Q: The target is the Ig-like V-type domain of pig Nectin-1: QVVQVNDSMYGFIGTDVVLHCSFANPLPGVKITQVTWQKATNGSKQNVAIYNPAMGVSVLAPYRERVEFLRPSFTDGTIRLSRLELEDEGVYICEFATFPAGNRESQLNLT

The starting antibody Fv, with each chain numbered sequentially, is: VH: EVQLVESGGGLVQPGGSLRLSCAASGYTFTDFPMHWVRQAPGKGLEWIGGIDPEYGNTIFSPKFKGRFTISADTSKNTAYLQMNSLRAEDTAVYYCARGVGEIGFDYWGQGTLVTVSS VL: DIQMTQSPSSLSASVGDRVTITCRASSSDSIAYHHWYQQKPGKAPKLLIYSATNLQSGVPSRFSGSRSGTDFTLTISSLQPEDFATYYCQQDDVYTTFGQGTKVEIK

Computed backbone of the complex, before any changes:
Amino acid sequence: QVVQVNDSMYGFIGTDVVLHCSFANPLPGVKITQVTWQKATNGSKQNVAIYNPAMGVSVLAPYRERVEFLRPSFTDGTIRLSRLELEDEGVYICEFATFPAGNRESQLNLT
Amino acid sequence: EVQLVESGGGLVQPGGSLRLSCAASGYTFTDFPMHWVRQAPGKGLEWIGGIDPEYGNTIFSPKFKGRFTISADTSKNTAYLQMNSLRAEDTAVYYCARGVGEIGFDYWGQGTLVTVSS
Amino acid sequence: DIQMTQSPSSLSASVGDRVTITCRASSSDSIAYHHWYQQKPGKAPKLLIYSATNLQSGVPSRFSGSRSGTDFTLTISSLQPEDFATYYCQQDDVYTTFGQGTKVEIK
Repeated sequence: QVVQVNDSMYGFIGTDVVLHCSFANPLPGVKITQVTWQKATNGSKQNVAIYNPAMGVSVLAPYRERVEFLRPSFTDGTIRLSRLELEDEGVYICEFATFPAGNRESQLNLT
Repeated sequence: EVQLVESGGGLVQPGGSLRLSCAASGYTFTDFPMHWVRQAPGKGLEWIGGIDPEYGNTIFSPKFKGRFTISADTSKNTAYLQMNSLRAEDTAVYYCARGVGEIGFDYWGQGTLVTVSS
Repeated sequence: DIQMTQSPSSLSASVGDRVTITCRASSSDSIAYHHWYQQKPGKAPKLLIYSATNLQSGVPSRFSGSRSGTDFTLTISSLQPEDFATYYCQQDDVYTTFGQGTKVEIK
């Protein structure tokens, strides 16, 4: 079971970038319960977007107009980040929460 | 409306057994894990374990492994807590709650009281 | 095994006070999710804050949560009469653990 994301990538200010994320080789009996994108900043993480059964798709306020899940599902967390800004540079984390086994994640750099 | 209703509590003697039920309605039962949490009188919350009703997989707090089992019947939208070899310290209000770690336990039942006393 | 140490165990405060309750997890590297609940006597707990900082739907904006390493904080910016209750933190990793609770009483 692995979370697959793009390798580190870079984009140009004002353009769009697609951050790929998928959950590969799910085992029987493992329930994927949430897909979360986070941005790491100086030892903390901030949620960017969430997909789960209680809320569906939820994109958090700093990103609301610029981030969307392309094919929201429990196995595909791919998002588009539009109109890149310099502040968007950093480490992005795609996380799949599971029950009972706990979460799985992978990360990429955007520069 | 999401509703969780526990039943099956009551008075039981030490060494006895009891099965609690948690009837769920207002949502797709198989979409969310179901958890059991107890609270002894005047004490805090204590998680017992949970179940994924879709696949039947369970997890327990290490403290409760062995005497308690959790099951679910998807045809009745009901989760169960089977408690065996009950002791006085098992006296508590037992709650069921739905949810997963990342969104928390967003709905709880009203609780059912289990009293273990000779 | 993750331990959650909640402080204080009780406090007295007046309406309008700023109230802060802290939970400390025993391990910083294993904490994925952290939540706060309010419980009034004779009632089930009610979710206030999920994933450390997110306000649950229907919860007043005077409630907020924050995290610094293994320290998790619930803040009530201006205490109201309906906020006198017991508050519990919860950590979910592989297992779920509740803090021992903080009772907030009228001064």

All structures and binding effects here are computed predictions, not measurements.

What happens with heavy F32N/I59M and light Y50P?

A: This candidate underperforms in silico, so the start remains the reference. Heavy F32 rests against target P53 and A54, heavy I59 against target F99 and P100, and light Y50 grazes target M55. The candidate has no reliable pose, but a small polar asparagine plausibly covers a nonpolar patch less well than phenylalanine.

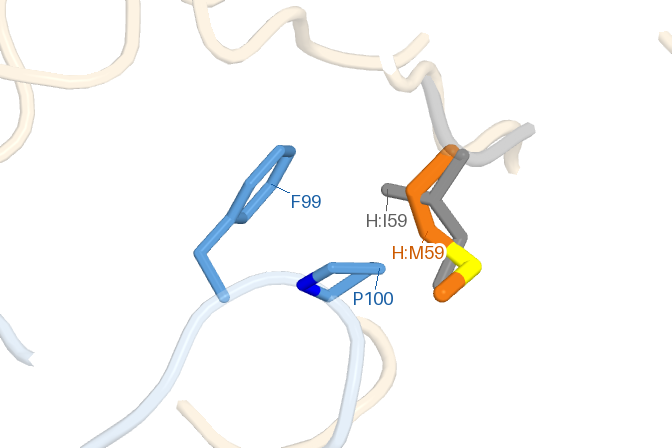
Heavy I59M beside target F99 and P100, with the old side chain gray, the new one orange and target residues blue. In every panel, a dashed line is a polar contact in that particular model; only those that persist from model to model count as bonds in the text.

Q: What about heavy I51G/R98Y?

A: The modelled interface deteriorates. Heavy I51 only brushes target F99, and heavy R98 target A54. Such faint contacts do not explain the result, and the new binding geometry is uncertain.

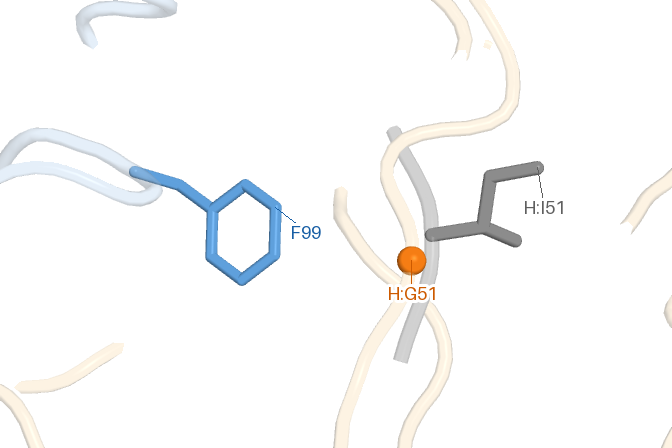
Heavy I51G near target F99.

Q: How does heavy P33L/D52G with light Y50G fare?

A: It is predicted to destabilize the complex. Heavy P33 and D52 both lie against target K31 and F99, with D52 forming a salt bridge to K31. No dependable pose emerges, but glycine cannot supply that charge or replace the light Y50 ring near target M55.

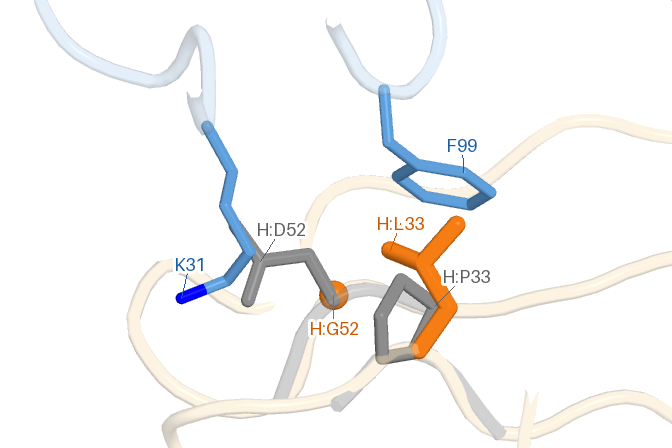
Heavy P33L/D52G laid onto the reference pose, with target K31 and F99.

Q: And heavy P33G/D52L/E102G?

A: It underperforms in silico. Besides altering the pair facing target K31 and F99, it removes the heavy E102 side chain. That residue hydrogen-bonds to target T33 and the Q34 backbone and touches A97. With the pose unresolved, lost polar anchors are only a likely explanation.

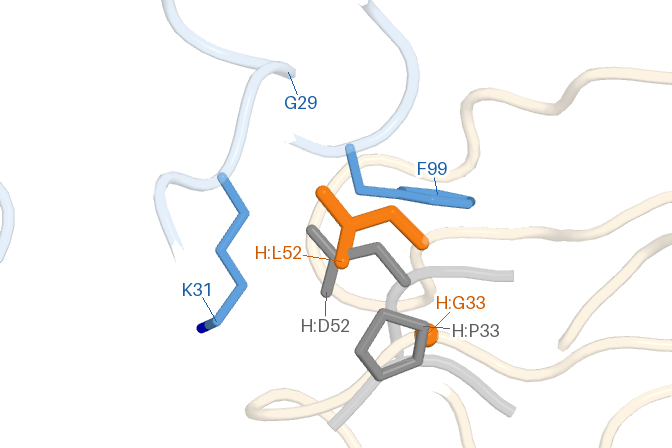
Heavy D52L/P33G with target G29, K31 and F99.

Q: What does heavy R98I/E102L do?

A: The modelled interface deteriorates, and the candidate cannot be placed with confidence. Leucine lacks the groups for glutamate's hydrogen bonds to target T33 and Q34. Heavy R98, at the fringe by target A54, changes too, so the blame cannot be divided.

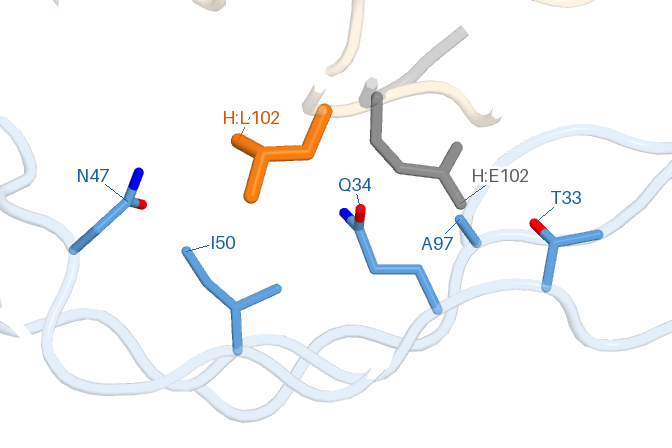
Heavy E102L among target T33, Q34, I50 and A97.

Q: What is the prediction for heavy I51F/I103N?

A: A less stable complex is predicted. Heavy I51 skims target F99, while heavy I103 skims target Q34, N52 and A54. Position 103 may prefer a nonpolar side chain, though these weak contacts and an unsettled pose are thin evidence.

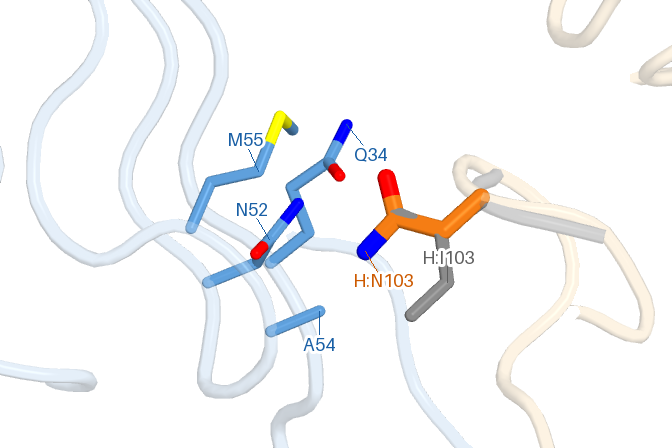
Heavy I103N laid onto the reference pose, near target Q34, N52, A54 and M55.

Q: How about heavy E102Y/I103L with light Y33R?

A: This candidate outperforms in silico and becomes the reference. Heavy Y102 trades glutamate's hydrogen bonds for one to the target T98 backbone and lies against target A97 and N103. Heavy L103 settles against target Q34 and I50, where isoleucine made only glancing contacts. Light R33 turns a hydrogen bond with target E95 into a salt bridge.

The pose shifts as well. Heavy Y55 gains target K31 and heavy N57 gains target P100, while heavy D52 loses its salt bridge. Closer packing and the new charge pair probably help, but no edit earns the credit alone.

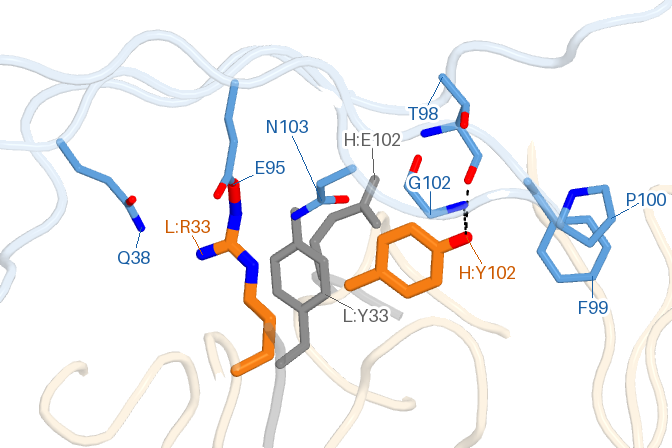
Heavy E102Y and light Y33R with target Q38, E95, T98 and N103.

Q: What comes of heavy Y55N/N57T?

A: The modelled interface deteriorates. Heavy Y55 covers target G29 and K31, whereas asparagine hardly reaches G29 and V30. Heavy T57 keeps both the hydrogen bond to the target G29 backbone and the contact with P100. Lost coverage at 55 thus seems the likelier cost, even though heavy D52 regains its salt bridge.

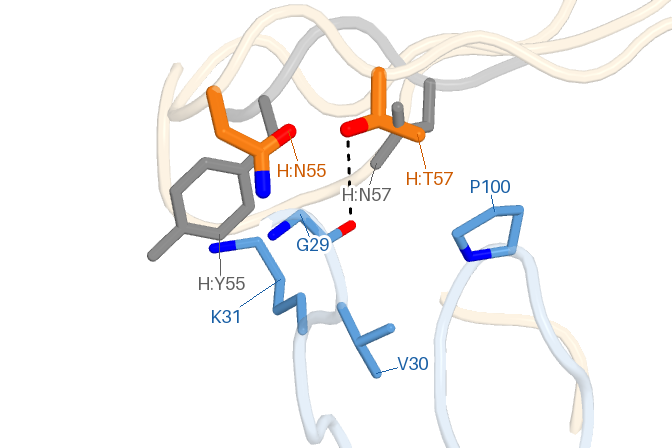
Heavy N57T/Y55N with target G29, V30, K31 and P100.

Q: And light I31K/H34Y?

A: The pair is predicted to stabilize the complex and is carried into the reference. Neither old residue holds a steady target contact. Light K31 now just reaches target N103, and light Y34 still has no lasting partner. The benefit may be indirect, as new hydrogen bonds join the light S30 backbone to target K45, and light R33 and N54 to target N47.

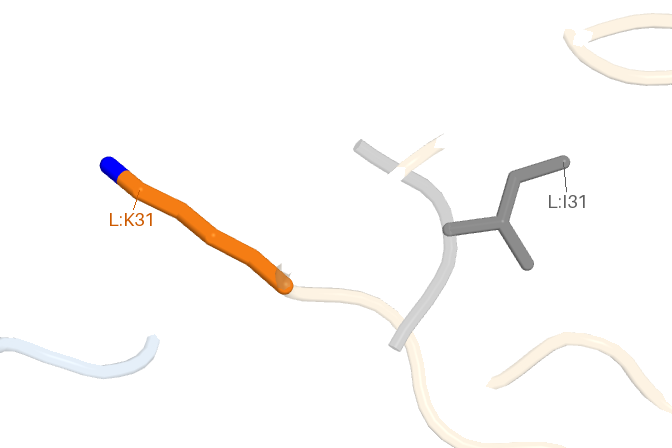
Light I31K with the old binder laid onto the new pose, and no target residue close enough to draw.

Q: What happens with heavy F32Y/Y102I and light S51H?

A: It underperforms badly in silico, with no trustworthy pose. In the reference, heavy Y102 spans target A97, T98, G102 and N103 and hydrogen-bonds to the T98 and G102 backbones. Isoleucine has neither its reach nor its hydroxyl. Added bulk at heavy 32, by target P53 and A54, or at light 51, by target N47, could also contribute.

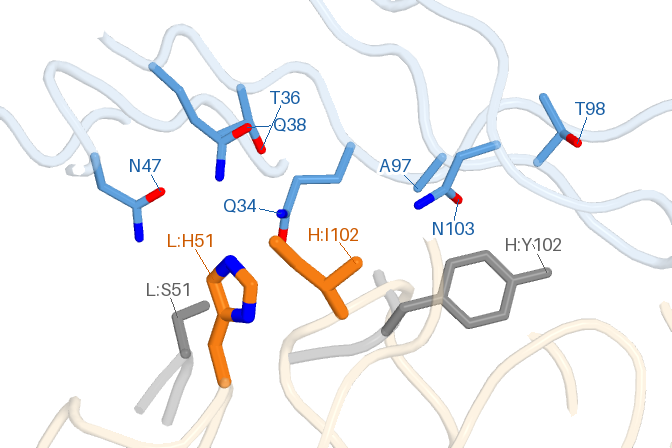
Heavy Y102I and light S51H with target Q34, N47, A97, T98 and N103.

Q: How does heavy H35M/L103I compare?

A: The modelled interface deteriorates sharply. Heavy M35 meets target F99 more fully than histidine does, while heavy I103 keeps target Q34 but swaps I50 for M55. Elsewhere, heavy Y55 loses target V30 and K31, and heavy N57 loses target P100. Either edit may be unseating the binder, and the returning heavy D52 salt bridge does not compensate.

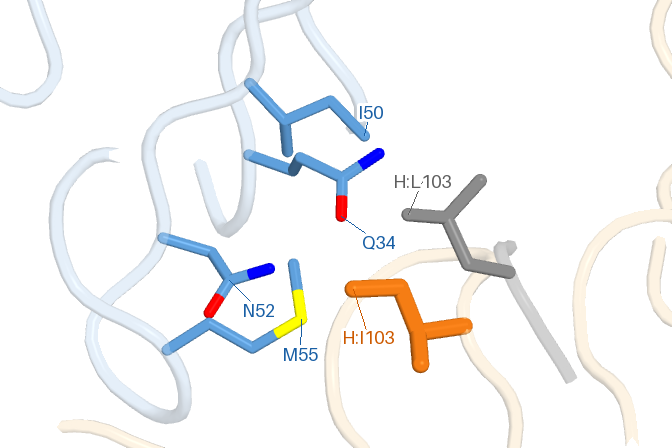
Heavy L103I with target Q34, I50, N52 and M55.

Q: What about heavy Y55L/I59W?

A: Strong destabilization is predicted. Heavy Y55 lies along target G29, V30 and K31, and heavy I59 fits against target F99 and P100. Leucine offers less surface and tryptophan needs much more room, but without a credible pose their effects cannot be separated.

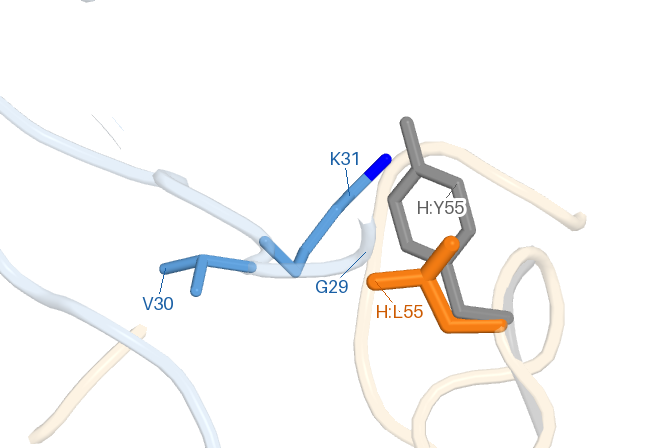
Heavy Y55L laid onto the reference pose, with target G29, V30 and K31.

Q: And heavy T30I/R98Y?

A: This candidate underperforms by a wide margin in silico. Heavy 30 keeps its hydrogen bond to target K31, which uses the binder's backbone, and heavy 98 loses its faint touch on target A54. Farther away, heavy Y55 comes off target G29, V30 and K31, although heavy D52 recovers its salt bridge. This suggests an indirect effect on the binder's loops.

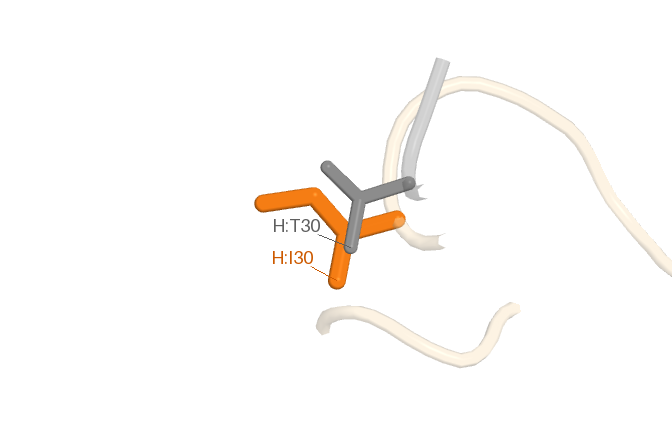
Heavy T30I, with no target residue close enough to draw.

Q: What does heavy D52V/T58S/Y102F give?

A: The modelled interface deteriorates severely, leaving the pose in doubt. Phenylalanine keeps the ring at heavy 102 but drops the hydroxyl, the likely link to the target backbone around T98 and G102. Valine removes the negative charge beside target K31. Heavy T58 is only marginally in contact with target P100, making the other two edits likelier causes.

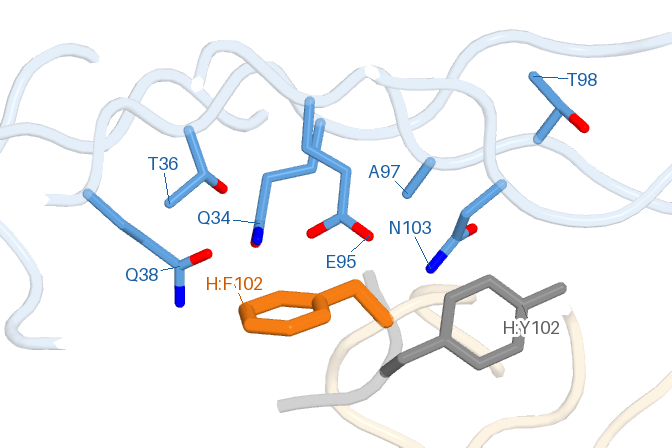
Heavy Y102F with target Q34, A97, T98 and N103.

Q: How does heavy I51R/Y55L fare?

A: It outperforms in silico and takes over as the reference. Heavy R51 grazes target F99 just as isoleucine does. Heavy L55 keeps target G29 and K31 while giving up V30. Heavy D52 regains its salt bridge to target K31, though light K31 now sits near the like-charged target R104.

That bridge also returns in underperforming candidates, so it probably helps only when the nearby packing survives, as it mostly does here. Since Y55L is tolerated here, I59W becomes the stronger suspect in their earlier pairing.

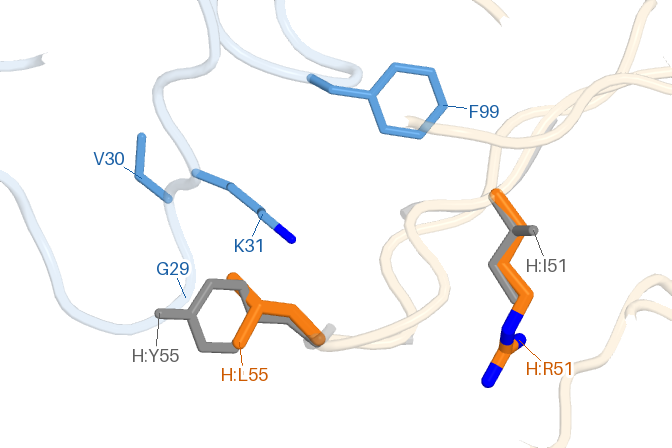
Heavy Y55L/I51R with target G29, V30, K31 and F99.

Q: What about heavy P33G/N57T/G101N?

A: These edits are predicted to destabilize the complex greatly, and no firm pose is found. Heavy P33 rests on target F99, and glycine removes its ring and rigidity. Heavy G101 hydrogen-bonds through its backbone to target Q34, a close approach that may leave no room for a side chain. N57T preserves the target G29 and P100 contacts in an earlier candidate, so it is less suspect.

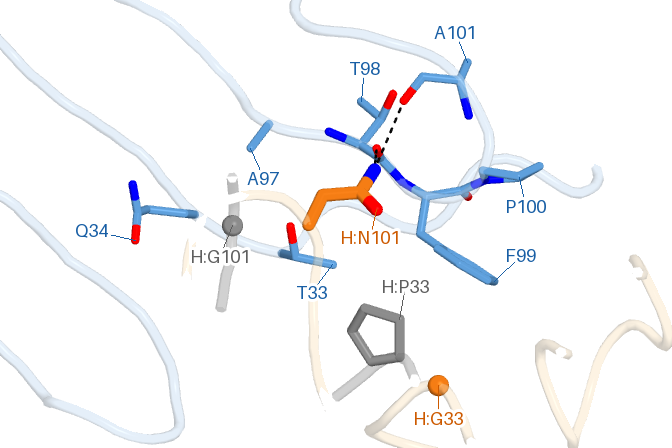
Heavy G101N/P33G with target T33, Q34, A97 and F99.

Q: Which design is best overall?

A: The one carrying heavy I51R/Y55L/E102Y/I103L and light I31K/Y33R/H34Y. It far outperforms the start in silico, with moderate confidence in its predicted interface. Its sequence is: VH: EVQLVESGGGLVQPGGSLRLSCAASGYTFTDFPMHWVRQAPGKGLEWIGGRDPELGNTIFSPKFKGRFTISADTSKNTAYLQMNSLRAEDTAVYYCARGVGYLGFDYWGQGTLVTVSS VL: DIQMTQSPSSLSASVGDRVTITCRASSSDSKARYHWYQQKPGKAPKLLIYSATNLQSGVPSRFSGSRSGTDFTLTISSLQPEDFATYYCQQDDVYTTFGQGTKVEIK

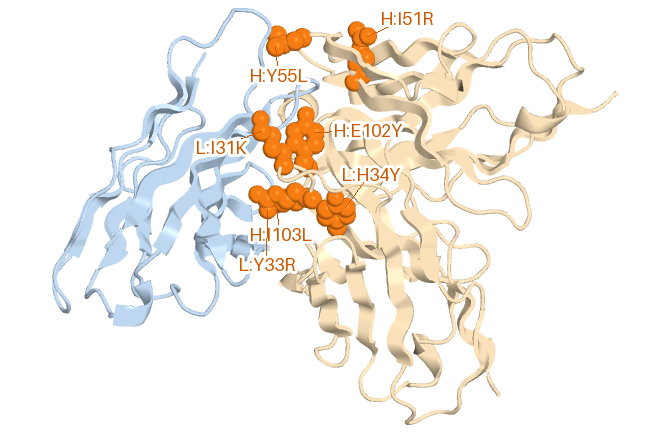
The whole final complex, with the target pale blue, the binder pale orange and side chains that differ from the start as orange spheres.

Q: What does this target want from a binder?

A: The predictions favor tyrosine at heavy 102, offering a ring and hydrogen bonding along target A97, T98, G102 and N103, with leucine at heavy 103 against target Q34 and I50 and glycine at heavy 101. They favor nonpolar cover from heavy P33 and I59 on target F99 and P100, and from heavy F32 on target P53 and A54.

Target K31 suits the acidic heavy D52 and E54, flanked by leucine or tyrosine at heavy 55, while heavy N57 bonds to the target G29 backbone. Target E95 suits the positive light R33, which joins light S51 and N54 in hydrogen-bonding to target N47.

The predictions discourage removing the charge at heavy 52, replacing heavy P33, Y102 or R98, and putting a small polar residue at heavy 55 or a bulky one at heavy 59. Because every candidate combines edits, these single-position preferences remain inferences.